The surface this antibody Fv covers on its target, a GIY-YIG nuclease family protein from Flavobacterium, centres on strands rich in aromatic residues. Beside them lie the target's N-terminus and a leucine-rich loop near its other end. All structures and binding outcomes here are computed predictions, and none has been measured in an experiment.

Target sequence: MQFCYLYIFTNVARTYLYIGATDDLTQKLEEHKLIACSSFSKEIHATHLIYFETFSKLSLAESRVAEIKKWKESQKWRLIMRANPCLSELLWLDSETTAA

Starting design: VH: EVQLVESGGGLVQPGGSLRLSCAASGFTFSDDIIHWVRQAPGKGLEWVASIFLRDGGTYYADSVKGRFTISADTSKNTAYLQMNSLRAEDTAVYYCARLTIDRDDLTITDYWGQGTLVTVSS VL: DIQMTQSPSSLSASVGDRVTITCRASQSIYNNLAWYQQKPGKAPKLLIYSTSRLQSGVPSRFSGSRSGTDFTLTISSLQPEDFATYYCQQRRSTTSTFGQGTKVEIK

Binder residues carry H: for the heavy chain or L: for the light chain, and residues without a prefix belong to the target. Numbering is sequential along each chain and follows no antibody scheme. Each trial alters the working design, the best one so far, and is compared with it.

What does reversing a charge in CDR-H3 with H:R103->D do? The arginine lies against F52 and hydrogen-bonds to its backbone. The variant is a poorer predicted binder and is set aside. It cannot be placed reliably on the target, but aspartate probably lacks the reach and hydrogen-bond donors to stand in for arginine.

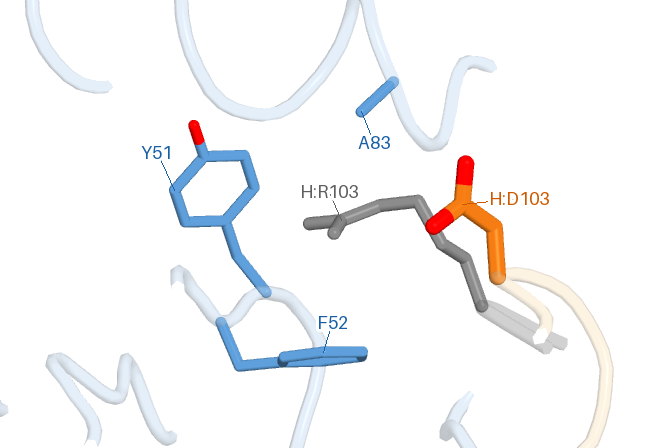
H:R103->D is shown near Y51, F52 and A83, with the old side chain gray, the new one orange and target residues blue. Each close-up shows one of several predicted models, with close polar atoms joined by dashes; the discussion ignores those that don't recur across predictions.

How does H:L106->S fare, where the CDR-H3 leucine nestles among F52, L90, L91 and W92? The modelled interaction gets weaker, so leucine stays. No dependable binding position emerges, plausibly because a small polar serine leaves this hydrophobic cluster uncovered.

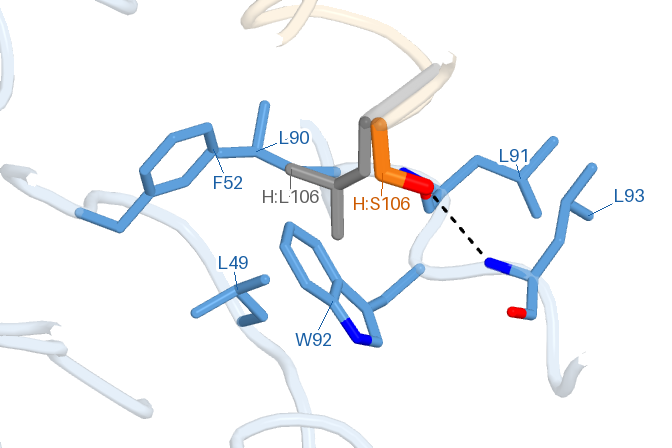
H:L106->S is shown with L49, F52 and L90 through L93.

What follows from combining H:D31->S, H:H35->I and L:N31->R? In CDR-H1 the aspartate grazes F3 and T54 and the histidine rests on M1, while the CDR-L1 asparagine has no steady partner. Predicted binding is about the same, and the working design stands. Serine and isoleucine keep the old contacts, and arginine only brushes E30, D94 and E96, perhaps too lightly for its charge to matter.

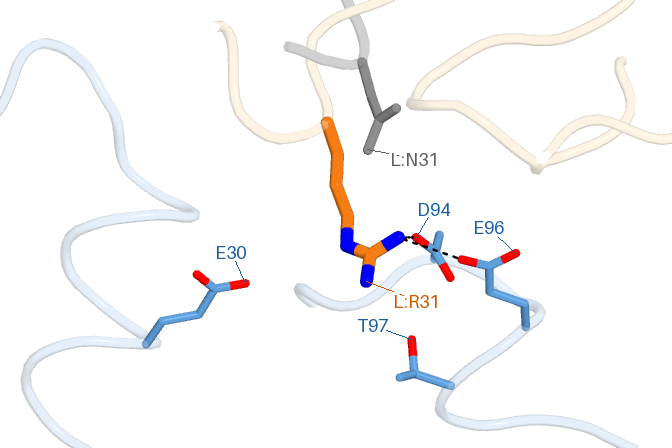
L:N31->R is shown with E30, D94, E96 and T97.

What happens with H:D55->I, L:S50->Y and L:S52->A? The CDR-H2 aspartate touches F55, S56 and L60 and hydrogen-bonds to both the backbone and side chain of S56. In CDR-L2, L:S50 makes no lasting contact and L:S52 skims S95. This variant is predicted to bind more weakly and is dropped. Its placement is uncertain. Isoleucine's inability to form the S56 bonds is a likely cause, though the light-chain substitutions may contribute.

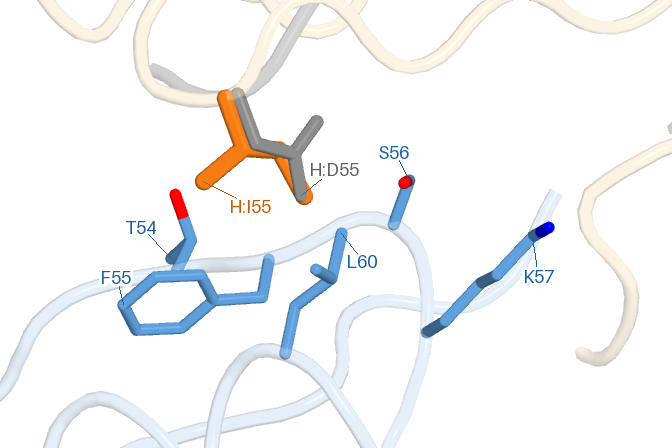
H:D55->I is shown with T54 through K57 and L60, the variant laid onto the earlier design's pose.

What comes of shortening a CDR-H1 side chain with H:I33->A, where isoleucine presses against M1 and F3? The result is a better predicted binder and becomes the working design. Alanine still meets F3, and H:D31 now settles against T54, although H:H35 leaves M1 and H:F52 leaves Q2 and F55. A smaller residue may let the loop seat more comfortably.

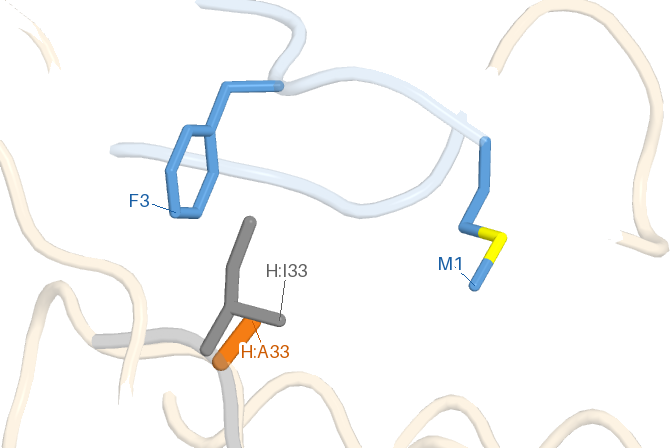
H:I33->A is shown with M1 and F3.

How does the interface respond to H:I101->E, at a CDR-H3 position touching F3, Y5, F52 and T54? The modelled interaction gets much weaker, and the substitution is discarded. No trustworthy pose is found. Burying a carboxylate among aromatic rings would strip away its water without supplying a countercharge, which probably explains the result.

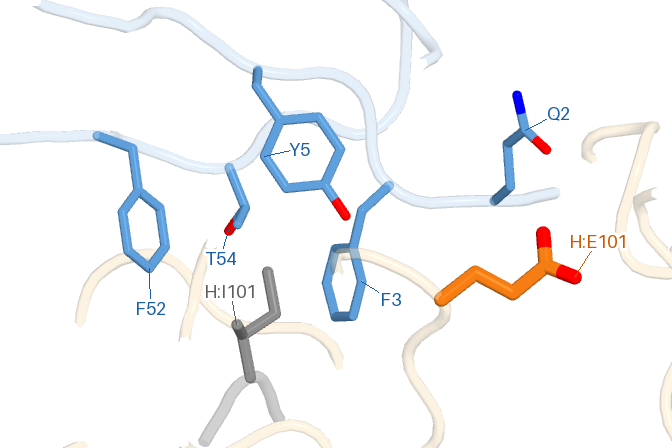
H:I101->E is shown with Q2, F3, Y5, F52 and T54, the variant overlaid on the earlier design's pose.

What about H:D105->S together with L:R92->Y and L:S93->R? The CDR-H3 aspartate just reaches L91. In CDR-L3, the arginine grazes M1 and the serine shares a backbone-to-backbone hydrogen bond with it. This design is predicted to bind more tightly, and all three substitutions carry forward. L:R93 keeps the M1 bond and adds one from its backbone to Q2, while H:S105 and L:Y92 touch the target only lightly. A better fit around the N-terminus is plausible, but no single substitution can be credited.

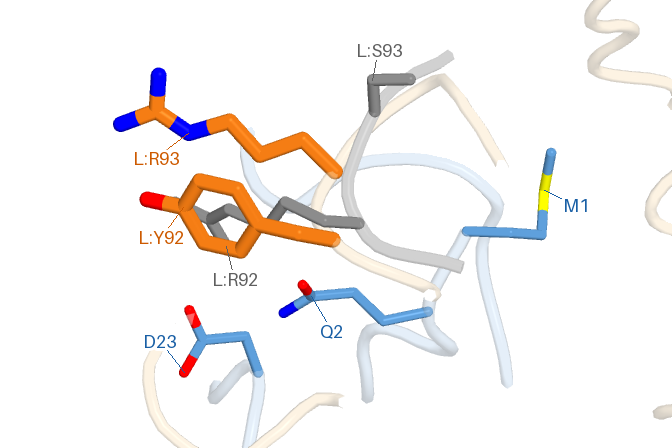
L:S93->R and L:R92->Y are shown with M1, Q2 and D23.

Where does pairing H:A33->K with L:R53->N lead? The alanine sits against F3, and the CDR-L2 arginine contacts and hydrogen-bonds to T26. The pair makes a far poorer predicted binder and is not kept. Lysine touches M1 and F3 and bonds to the M1 backbone, asparagine merely brushes D94, and H:D31 loses a hydrogen bond to T54. A long, charged residue may be costly beside F3, though either substitution could be responsible.

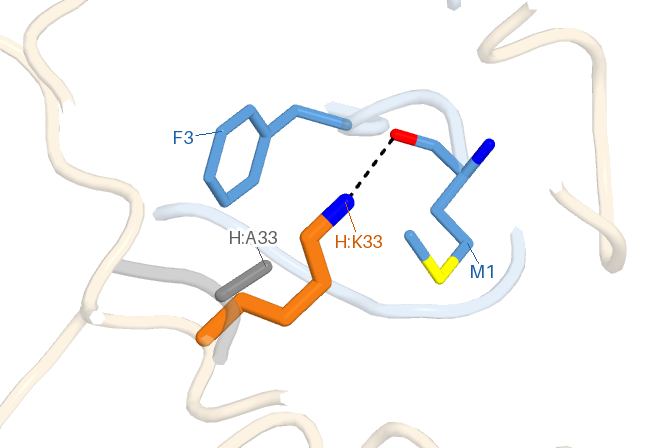
H:A33->K is shown with M1 and F3.

What does L:R53->I do alone, replacing that same partner of T26? Predicted binding hardly changes, so arginine remains. Isoleucine finds no steady contact, suggesting that the T26 bond is dispensable. By inference, the lysine is the likelier culprit in the previous trial.

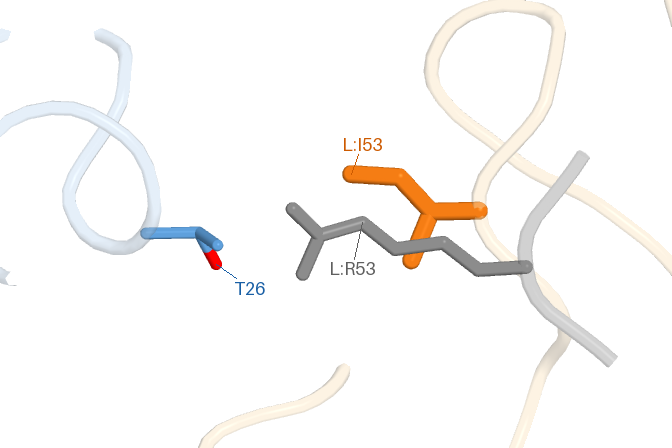
L:R53->I is shown with T26.

How do H:R103->F and L:Y92->Q perform, given that the arginine lies on F52 and the tyrosine skims M1 and Q2? The modelled interaction gets weaker, and neither is retained. Phenylalanine spreads across Y51, F52, A83 and L90, while glutamine has no stable contact and L:R93 loses its backbone bond to Q2. The wider hydrophobic contact does not explain the decline, which might instead arise in CDR-L3.

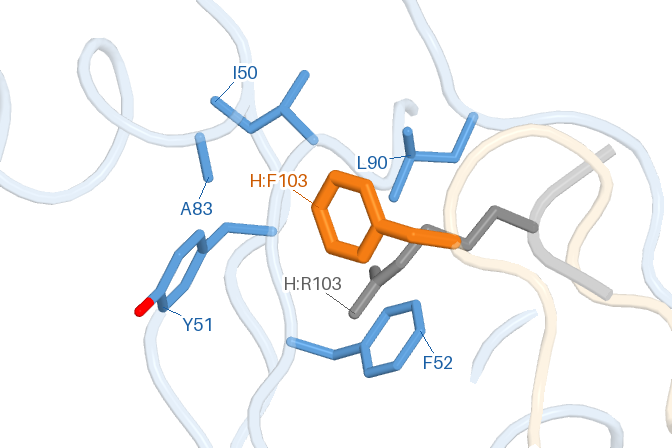
H:R103->F is shown with I50, Y51, F52, A83 and L90.

What is the effect of H:F29->S with H:I101->W? The CDR-H1 phenylalanine has no regular target contact, and the isoleucine rests on F3, Y5 and F52. The variant is a better predicted binder and takes over as the working design. Tryptophan lies against Y5 and F52, serine stays off the target, and H:D31 gains contact with E53. A broad ring probably suits this aromatic patch as glutamate does not, although an indirect effect of the serine cannot be excluded.

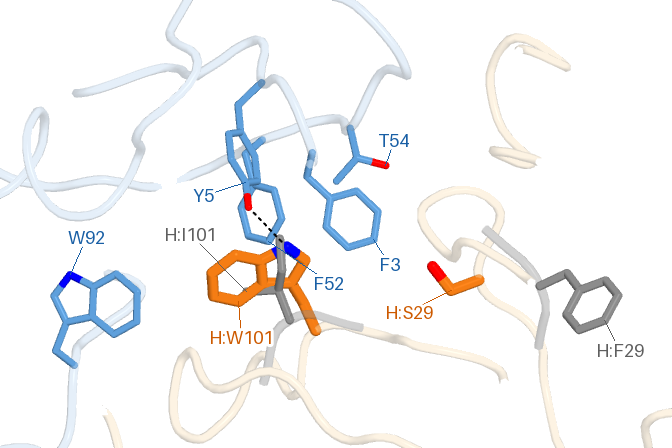
H:I101->W and H:F29->S are shown with F3, Y5, F52, T54 and W92.

What if H:D31->Y, H:R54->M and L:T94->I are made together? The aspartate touches E53 and T54 and hydrogen-bonds to the latter. The CDR-H2 arginine contacts F55 and forms a salt bridge with E53, though it lies near the like charge of R64, and the CDR-L3 threonine grazes M1. This combination is predicted to bind much more weakly and is rejected. With no reliable pose to inspect, the likeliest reading is that losing the polar links to E53 and T54 outweighs any relief from repulsion.

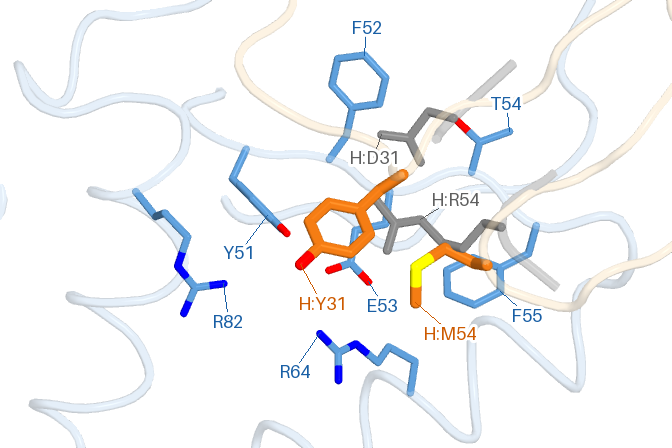
H:D31->Y and H:R54->M are shown with Y51 through F55, R64 and R82.

How does H:D31->N fare alongside H:S50->G and L:Y92->F? The aspartate holds E53 and T54 as before, the CDR-H2 serine meets M1, and the tyrosine lightly touches M1 and Q2. The modelled interaction gets stronger, and all three are adopted. Asparagine preserves the T54 bonds and also reaches F52, hydrogen-bonding to its backbone, while glycine and phenylalanine only brush the N-terminus. An amide can donate a hydrogen bond where a carboxylate cannot, which may explain the gain, though the trial does not isolate it.

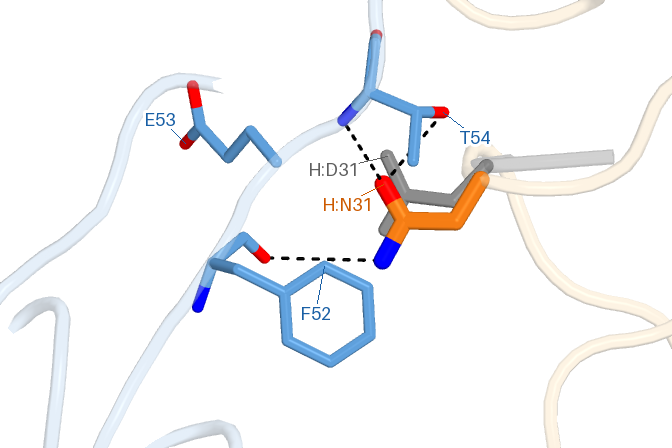
H:D31->N is shown with F52, E53 and T54.

What happens when H:N31->D and L:R93->S restore two starting residues? The asparagine bonds to F52 and T54, and the arginine's backbone pairs with those of M1 and Q2. A far poorer predicted binder results, so the working design is unchanged. Aspartate keeps T54 but loses F52, serine keeps M1 but loses Q2, and H:T107 gives up its bond to L93. These losses likely matter, but their shares cannot be separated.

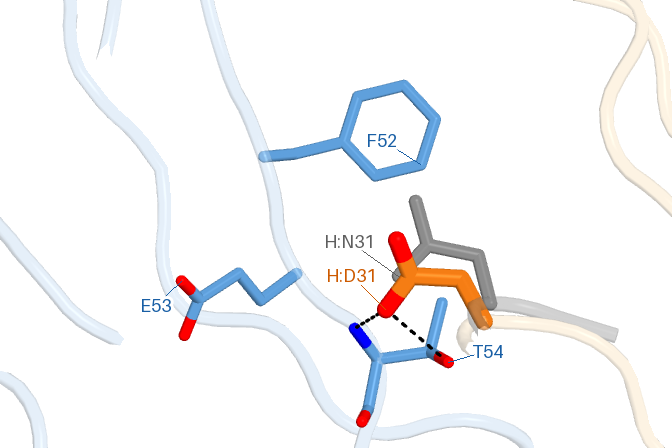
H:N31->D is shown with F52, E53 and T54.

What do H:A33->W, H:D104->V and L:R91->Y bring? The alanine contacts F3, the CDR-H3 aspartate skims L90, and the CDR-L3 arginine pairs backbone to backbone with Q2. The variant is predicted to bind far more weakly and is left behind. Tryptophan touches M1, Q2, F3 and S56 and bonds to the Q2 backbone, tyrosine engages M1 and Q2, and valine has no steady partner. Meanwhile H:N31 loses its E53 contact, its F52 bond and a bond to T54. Bulk at H:33 may displace CDR-H1, which fits the results with isoleucine, alanine and lysine, although the other substitutions could contribute.

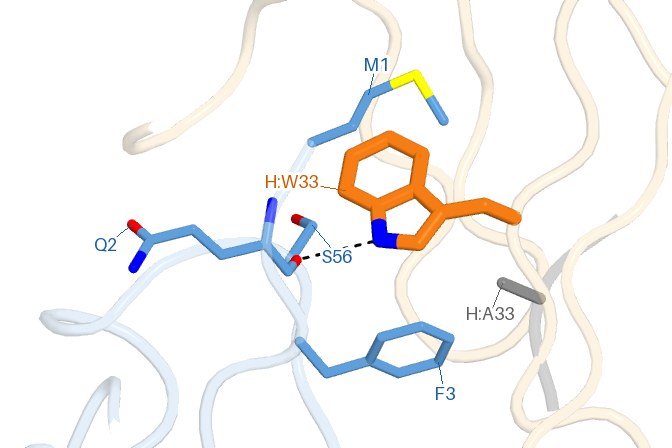
H:A33->W is shown with M1, Q2, F3 and S56.

The best design overall comes from the thirteenth trial and is a far better predicted binder than the start. Its net substitutions are H:F29->S, H:D31->N, H:I33->A, H:S50->G, H:I101->W, H:D105->S, L:R92->F and L:S93->R.

Final design: VH: EVQLVESGGGLVQPGGSLRLSCAASGFTSSNDAIHWVRQAPGKGLEWVAGIFLRDGGTYYADSVKGRFTISADTSKNTAYLQMNSLRAEDTAVYYCARLTWDRDSLTITDYWGQGTLVTVSS VL: DIQMTQSPSSLSASVGDRVTITCRASQSIYNNLAWYQQKPGKAPKLLIYSTSRLQSGVPSRFSGSRSGTDFTLTISSLQPEDFATYYCQQRFRTTSTFGQGTKVEIK

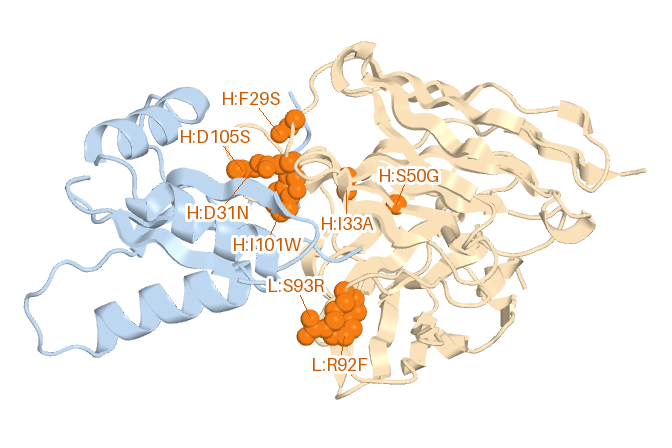
The whole final complex is shown with the target pale blue, the binder pale orange and side chains that differ from the start as orange spheres.

Against this target, the predictions favor hydrophobic CDR-H3 side chains at the centre: tryptophan at H:101 over F3, Y5 and F52, and leucine at H:106 among L49, F52 and L90 through W92. Along the stretch from F52 to S56 they favor polar partners, namely asparagine at H:31, arginine at H:54 and aspartate at H:55. They also prefer a small residue at H:33, arginine kept at H:103, and a CDR-L3 whose backbone pairs with M1 and Q2, as it does with arginine at L:93. Several of these preferences rest on grouped substitutions and remain inferences.

The predictions disfavor acidic residues at H:101 or H:103, a small polar residue at H:106 and, probably, bulk at H:33. Added contacts are no guarantee of tighter predicted binding, especially when they come at the expense of the hydrogen bonds to F52 and T54.